The target is rice (Oryza sativa subsp. japonica) autophagy-related protein 8D: MKPRPFKEEFTLEERAKESAAMIASYPDRIPVIVEKFSRSNLPEMEKRKYLVPCNMPVGQFIFILRSRLHLSPGTALFVFVNNTLPQTAQLMGSVYESYKDEGDGFLYLCYSSEKTFG

The starting antibody Fv, numbered sequentially along each chain: VH: EVQLVQSGAEVKKPGASVKVSCKASGYNIYFVKMHWVRQAPGQGLEWIGGILPQSGTAKYRQKFQGRVTMTADTSTSTVYMELSSLRSEDTAVYYCARGSDPNGGLMPATSFDVWGQGTLVTVSS VL: DVQVTQSPSSLSASVGDRVTITCRSSQSLSVVFFDNPLSWYLHKPGKAPQLLIYEASKRASGVPDRFSGSGSGTDFTLTISSLQPEDFATYYCMQLYLPLFTFGQGTKVEIK

Backbone model:
């Protein structure tokens, strides 16, 4: 069964309330939604909602996602925010402040097997 | 293999402090919270607090606030718990426990999957 | 100030019996972000506690399938379908009440 996009499954009010509650309880973490690009052949993530440490490098985050998707070393994985590839040395907290959804307070990331979006 | 090895038993007098160590092996402690749990004789398990080694940020149960300090040394993969102003009621076995992370560090733990062997702390005059 | 209450406090059972232990929280933490943040532990004297069930219903690695968990919200259950000699122990539930953890008082399972 194909999961519905998080923004379609939950109202803005529900999402904003949830992100605010999580930030209040875990101020050293950021709320992140990770979704597969619909046209990609990569596996679906079992879990899409995360509280990621602010000081985790993007590179470490991608490494963990590869492990969770059970990808072989030769399988391409690209993680996008707003159709751009964040630098692997950048901290997830910095990505969050630059790209969080102003309405609901979540950071939305998309993963794909292709380097370009479209 | 993931292991947590704690320092040996301690005998202390009331008013003293004790510092228990917990050395981790088989994983990187940096993004994984370490928790401390105790059991006094004839009592159940009691959560004391936890620390995230990355930030050094700790949270403690209110009854221990002001008497407990948790620290981490990522270079030696060791976490410490220090309990001060000891009382006879602090006599217990103290355990370190790793927060379970089925998400590879992308979520706070909701359970403790690996435990140290325990450290008996006896407080007697 | 979250209270986590187990019942019963103790029980006597024979090998082969079906055993049910309940855990009730004074407040629900069925937060959409977390999947039922309650876990079950087995504890024997002189040994470290052992994780049996996490996220209310998921068995930890190496835990026999006679152990199962269920429930959500404030009410949770641990079931041992056919009690074995090594299962005589004290069982604890633990709930995350953001960001703190609280153990139930324990349930001692004794041989009849």
């Amino acid at each position: 069964m194909k999961p519905r996009p998080f923004k379609e499954e939950f109202t803005l009010e529900e999402r904003a309330k949830e992100s605010a509650a999580m930030i209040a309880s875990y101020p050293d973490r950021i709320p992140v939604i990770v979704e597969k690009f619909s046209r990609s052949n990569l596996p679906e993530m079992e879990k899409r909602k995360y509280l990621v440490p602010c000081n985790m490098p993007v590179g470490q985050f991608i490494f963990i996602l590869r492990s969770r998707l059970h990808l072989s070393p030769g399988t391409a994985l690209f993680v996008f925010v707003n159709n751009t590839l964040p630098q692997t040395a950048q901290l997830m907290g910095s990505v969050y402040e630059s790209y969080k959804d102003e309405g609901d307070g979540f950071l939305y990331l998309c993963y794909s097997s292709e380097k370009t979006f479209g | 293999e993931v292991q947590l090895v704690q320092s040996g038993a301690e005998v202390k007098k009331p008013g003293a402090s004790v510092k228990v160590s917990c050395k981790a092996s088989g994983y990187n402690i940096y993004f994984v919270k370490m928790h401390w749990v105790r059991q006094a004789p004839g009592q159940g398990l009691e959560w004391i607090g936890g620390i995230l080694p990355q930030s050094g940020t700790a949270k403690y149960r209110q009854k221990f606030q002001g008497r407990v300090t948790m620290t981490a040394d990522t270079s030696t993969s060791t976490v410490y718990m220090e309990l001060s102003s000891l009382r006879s009621e602090d006599t217990a076995v103290y355990y370190c426990a790793r927060g379970s992370d089925p998400n590879g560090g992308l979520m706070p733990a909701t359970s403790f999957d690996v435990w140290g062997q325990g450290t008996l702390v006896t407080v007697s005059s | 100030d979250v209270q986590v209450t187990q019942s019963p406090s103790s029980l006597s059972a024979s090998v082969g019996d079906r055993v049910t232990i309940t855990c009730r929280s004074s407040q629900s933490l069925s937060v959409v972000f977390f999947d039922n943040p309650l876990s079950w532990y087995l504890h024997k004297p002189g040994k470290a506690p052992q994780l049996l069930i996490y996220e209310a219903s998921k068995r930890a690695s190496g835990v026999p399938d006679r152990f199962s968990g269920s429930g959500s919200g404030t009410d949770f259950t641990l079931t041992i379908s056919s009690l074995q000699p090594e299962d005589f122990a004290t069982y604890y539930c633990m709930q995350l009440y953001l960001p703190l953890f609280t153990f139930g008082q324990g349930t001692k399972v004794e041989i009849k």

All structures and binding effects here are inferred by computation, not observed.

## Round 1

What would you expect from changing the binder's VH proline 108 and VL proline 99 to glycine?

Result: Expect much weaker binding. VH Pro108 rests against the target's Tyr26, Arg29 and Leu51, and VL Pro99 against Tyr26. The glycines only graze the target and the binder shifts, probably because proline supplies both nonpolar surface and loop rigidity.

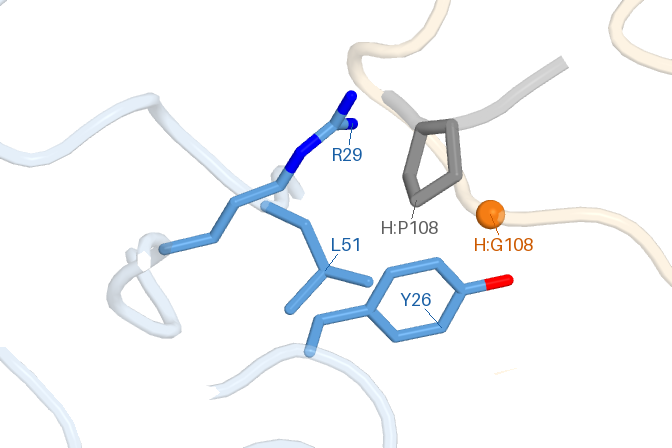
VH proline 108 (gray) to glycine (orange), with target Tyr26, Arg29 and Leu51 (blue). In every panel, a dashed line is a polar contact in that particular model; the text counts only contacts that most of the models share.

## Round 2

Is a colleague right that VH proline 102 to glutamate, with VL leucine 98 to threonine, weakens binding?

Result: No, predicted binding is comparable, and the starting design remains the parent. VH Glu102 keeps the backbone hydrogen bond to target Arg68. VL Thr98 loses target Ser25 but still meets Met22 and Tyr26.

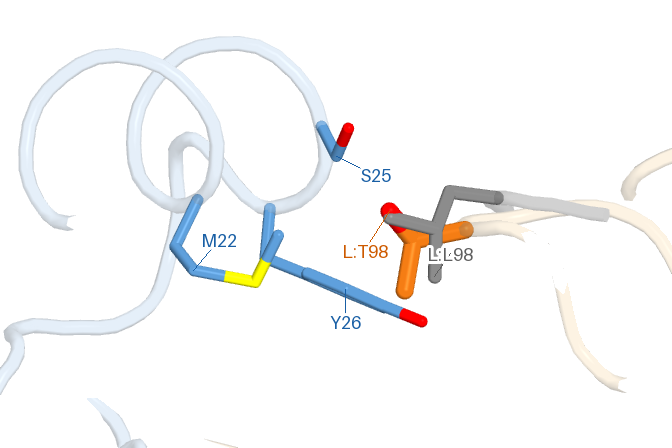
VL leucine 98 to threonine, with target Met22, Ser25 and Tyr26.

## Round 3

What, if anything, would VH leucine 106 to isoleucine and VH methionine 107 to glutamate do to binding?

Result: They are predicted to weaken it greatly. The original pair covers a largely hydrophobic target surface that includes Tyr50, Leu51 and Phe61. Burying a charge there may be costly, but the variant cannot be placed reliably, so its contacts are unknown.

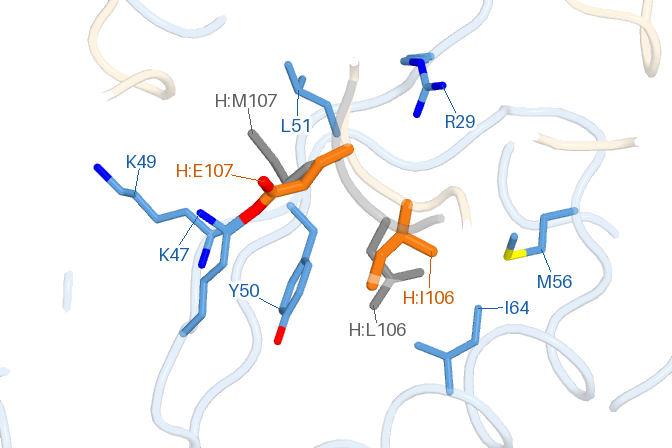
VH leucine 106 to isoleucine and methionine 107 to glutamate, with target Lys47, Tyr50 and Leu51.

## Round 4

Suppose VH leucine 52 became arginine and VH leucine 106 became valine. Would binding suffer?

Result: No, it is modelled as about equal, and the parent stays. VH Arg52 turns a glancing contact with target Asp28 into a salt bridge. VH Val106 loses target Val52 but keeps its other hydrophobic partners and its backbone hydrogen bond with Leu51.

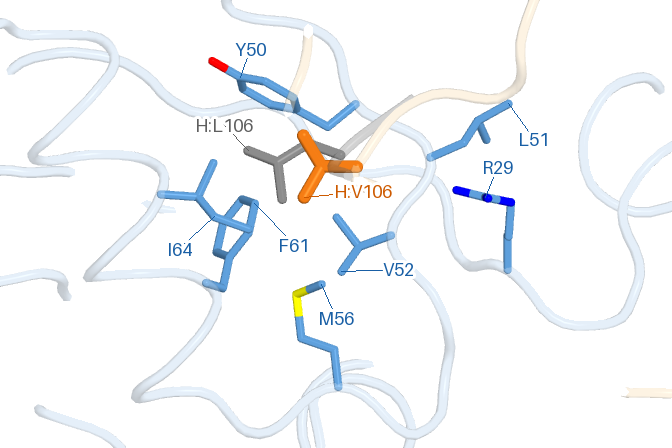
VH leucine 106 to valine, with target Tyr50, Val52, Met56 and Phe61.

## Round 5

What would you expect from VH methionine 107 to glutamine plus VL phenylalanine 34 to valine?

Result: Expect far weaker binding. VH Gln107 hydrogen-bonds to the backbone of target Lys49 but leaves Tyr50 and Leu51. VL Val34 loses the ring's hold on target Tyr26 and Leu51, and the binder moves. Lost hydrophobic packing is a likely cause.

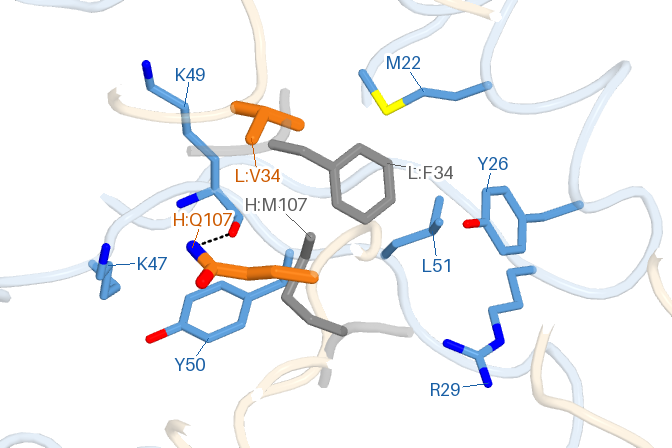
VH methionine 107 to glutamine and VL phenylalanine 34 to valine, with target Tyr26, Tyr50 and Leu51.

## Round 6

A colleague thinks VH proline 102 to glutamine, with VH methionine 107 to arginine, weakens binding. Do you agree?

Result: Yes, predicted binding falls. VH Arg107 gives up target Tyr50 and Leu51 and brings positive charge near Lys47, which probably repels it. VH Gln102 loses the backbone bond to target Arg68, and the binder shifts.

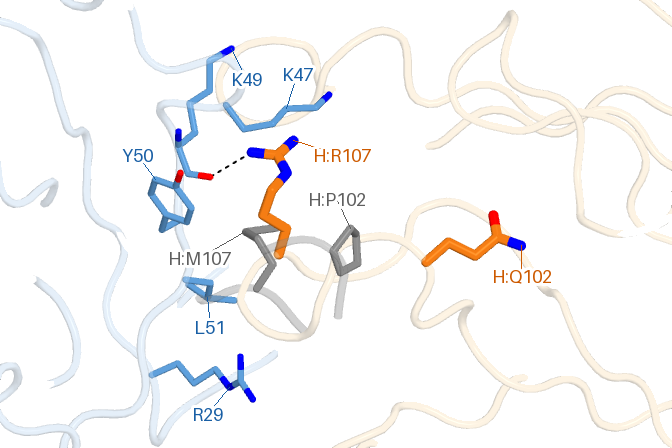
VH methionine 107 to arginine and proline 102 to glutamine, with target Lys47, Lys49 and Tyr50.

## Round 7

How would VH leucine 106 to threonine and VL valine 32 to phenylalanine affect binding, if at all?

Result: They are predicted to strengthen it greatly, and this becomes the parent. VL Phe32 keeps valine's contacts and adds packing against target Phe6 and Lys49. VH Thr106 loses only target Val52. The ring's extra reach may explain the gain, though neither replacement is tested alone.

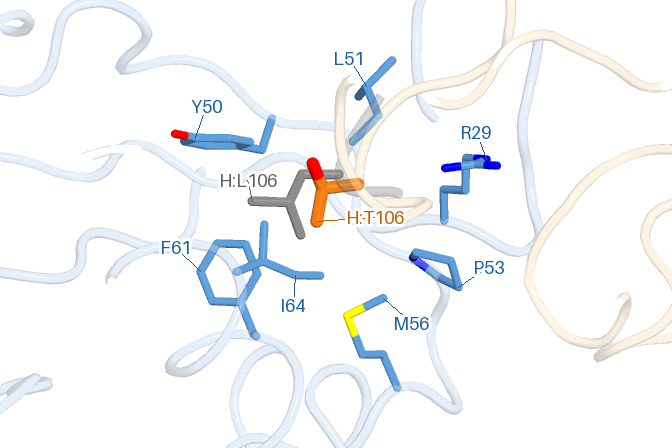
VH leucine 106 to threonine, with target Tyr50, Met56, Phe61 and Ile64.

## Round 8

Suppose VL phenylalanine 32 became glycine and VL leucine 98 became asparagine. Would this be a poorer binder?

Result: Yes, it is computed to be poorer. VL Gly32 retains the backbone bond to target Lys49 but has no side chain to cover Phe6, Phe10 and Glu18. A new hydrogen bond from VL Asn98 to target Tyr26 apparently cannot compensate.

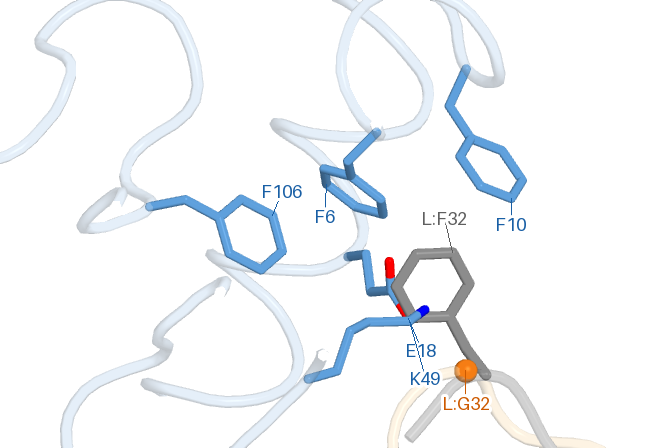
VL phenylalanine 32 to glycine, with target Phe6, Phe10, Glu18 and Lys49.

## Round 9

What would you expect from VH threonine 57 to valine together with VL phenylalanine 32 to isoleucine?

Result: Expect slightly stronger binding; both replacements carry forward. VL Ile32 stops packing against target Phe6 and Lys49, but keeps Phe10 and adds a backbone hydrogen bond to Glu18, as does neighbouring VL Phe33. VH Val57 lies against target Asp28, as threonine does.

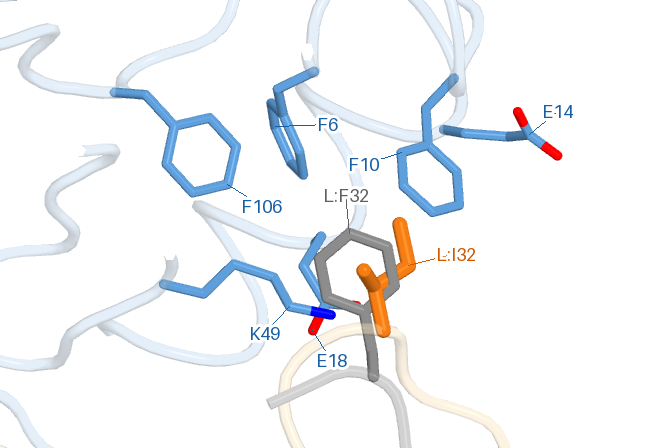
VL phenylalanine 32 to isoleucine, with target Phe6, Phe10, Glu18 and Lys49.

## Round 10

Is it true that VH threonine 106 to leucine, with VL valine 31 to asparagine, gives poorer binding than the parent?

Result: Yes, predicted binding weakens. VH Leu106 regains target Val52, but polar VL Asn31 only brushes target Met22, where valine packs. Packing against target Asp28 also disappears. Either replacement could be responsible.

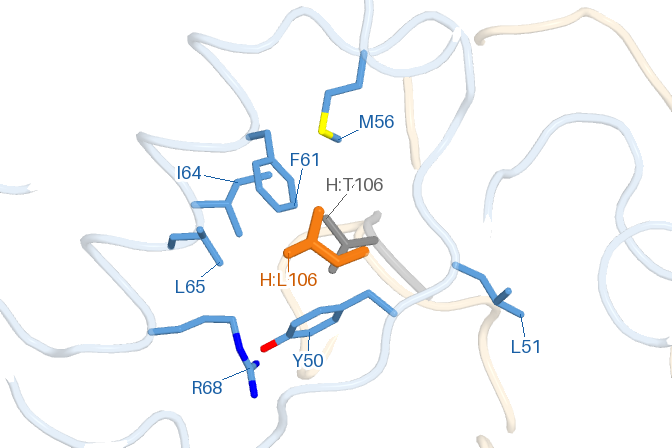
VH threonine 106 to leucine, with target Tyr50, Met56, Phe61 and Ile64.

## Round 11

What, if anything, would VH lysine 33 to glutamate and VH methionine 107 to threonine do?

Result: Little change in binding is predicted, so the parent stays. VH Lys33 scarcely reaches the target, whereas glutamate forms a salt bridge with its Arg29. VH Thr107 keeps target Lys47 and Tyr50 but loses Leu51. Gain and loss may cancel.

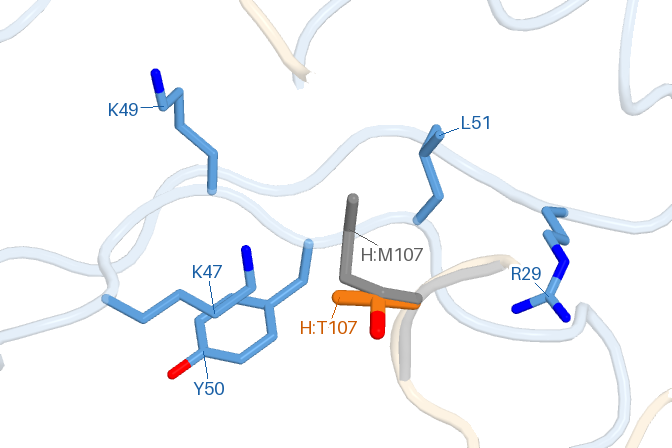
VH methionine 107 to threonine, with target Lys47, Tyr50 and Leu51.

## Round 12

Suppose VH asparagine 103 became aspartate and VL isoleucine 32 became phenylalanine. Would binding decline?

Result: No, expect it to stay about level; neither replacement is kept. VH Asp103 converts a hydrogen bond with target Arg68 into a salt bridge. VL Phe32 reaches target Phe6, but its loop loses the backbone bonds to Glu18, perhaps offsetting the gains.

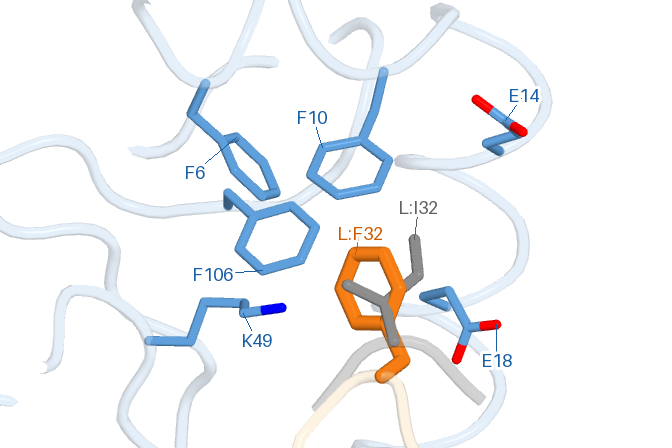
VL isoleucine 32 to phenylalanine, with target Phe6, Phe10 and Glu18.

## Round 13

What would you expect from VL isoleucine 32 to phenylalanine plus VL proline 99 to glycine?

Result: Expect roughly unchanged binding, leaving the parent in place. VL Phe32 again loses the backbone bond to target Glu18, while VL Gly99 trades packing against target Tyr26 for a backbone hydrogen bond. This tolerance suggests that losing VH Pro108 matters more in round 1, although the parents differ.

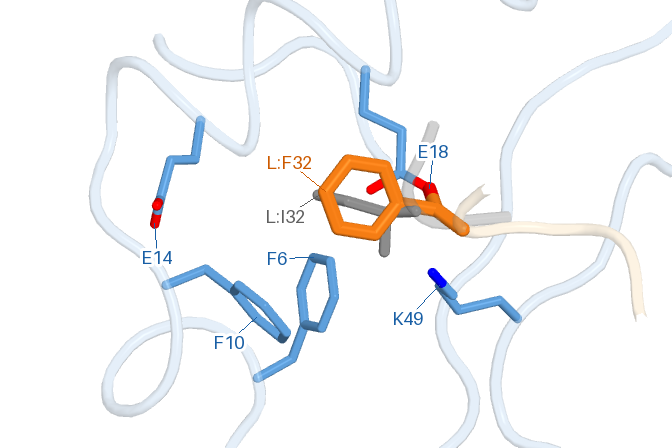
VL isoleucine 32 to phenylalanine, with target Phe10, Glu18 and Lys49.

## Round 14

A colleague expects weaker binding from VH lysine 33 to glutamate with VH asparagine 103 to aspartate. Is that right?

Result: No, predicted binding is stronger, and this becomes the parent. VH Glu33 and VH Asp103 form salt bridges with target Arg29 and Arg68, replacing a marginal contact and a hydrogen bond. Their partner replacements in rounds 11 and 12 may mask a benefit, or both bridges may be needed.

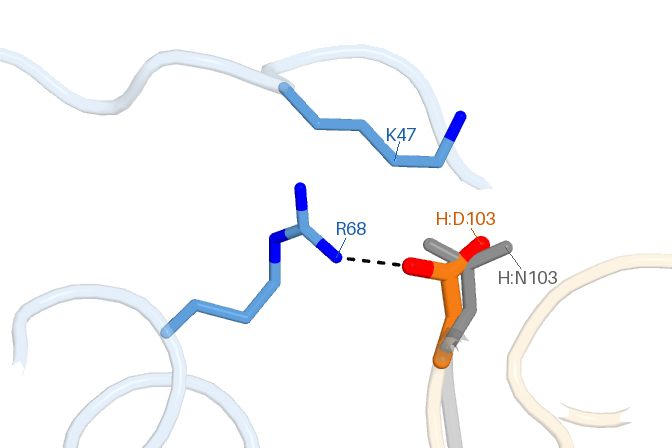
VH asparagine 103 to aspartate, with target Lys47 and Arg68.

## What the target favors

The round 14 design is best overall, with far stronger predicted binding than the start: VH: EVQLVQSGAEVKKPGASVKVSCKASGYNIYFVEMHWVRQAPGQGLEWIGGILPQSGVAKYRQKFQGRVTMTADTSTSTVYMELSSLRSEDTAVYYCARGSDPDGGTMPATSFDVWGQGTLVTVSS VL: DVQVTQSPSSLSASVGDRVTITCRSSQSLSVIFFDNPLSWYLHKPGKAPQLLIYEASKRASGVPDRFSGSGSGTDFTLTISSLQPEDFATYYCMQLYLPLFTFGQGTKVEIK

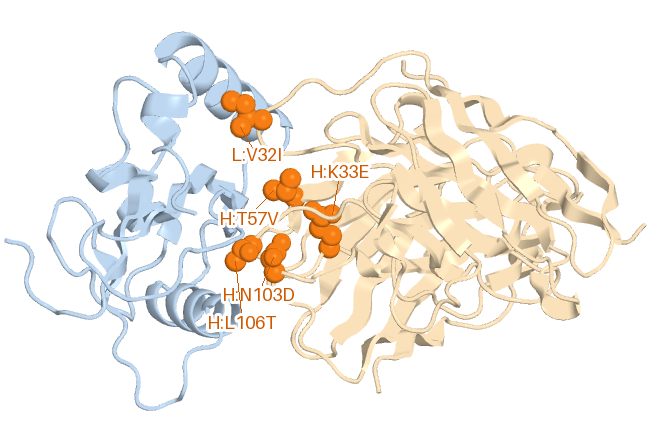
The final complex, with the target pale blue, the binder pale orange and side chains that differ from the start as orange spheres.

The predictions favor a hydrophobic core in which VH Met107, VH Pro108, VL Phe33 and VL Phe34 cover the target's Tyr26, Tyr50 and Leu51. VH position 106 pairs with the backbone of target Leu51, and a small threonine suffices there. Nonpolar side chains are also preferred in the first VL loop: valine at 31 against target Met22, and isoleucine or phenylalanine at 32 against target Phe10. Around this core, acidic residues at VH 33 and 103 together complement target Arg29 and Arg68.

Because replacements come in pairs, individual blame is uncertain. Still, the predictions disfavor glycine at VH 108 or VL 32, asparagine at VL 31, loss of the ring at VL 34, and long polar or charged side chains at VH 107.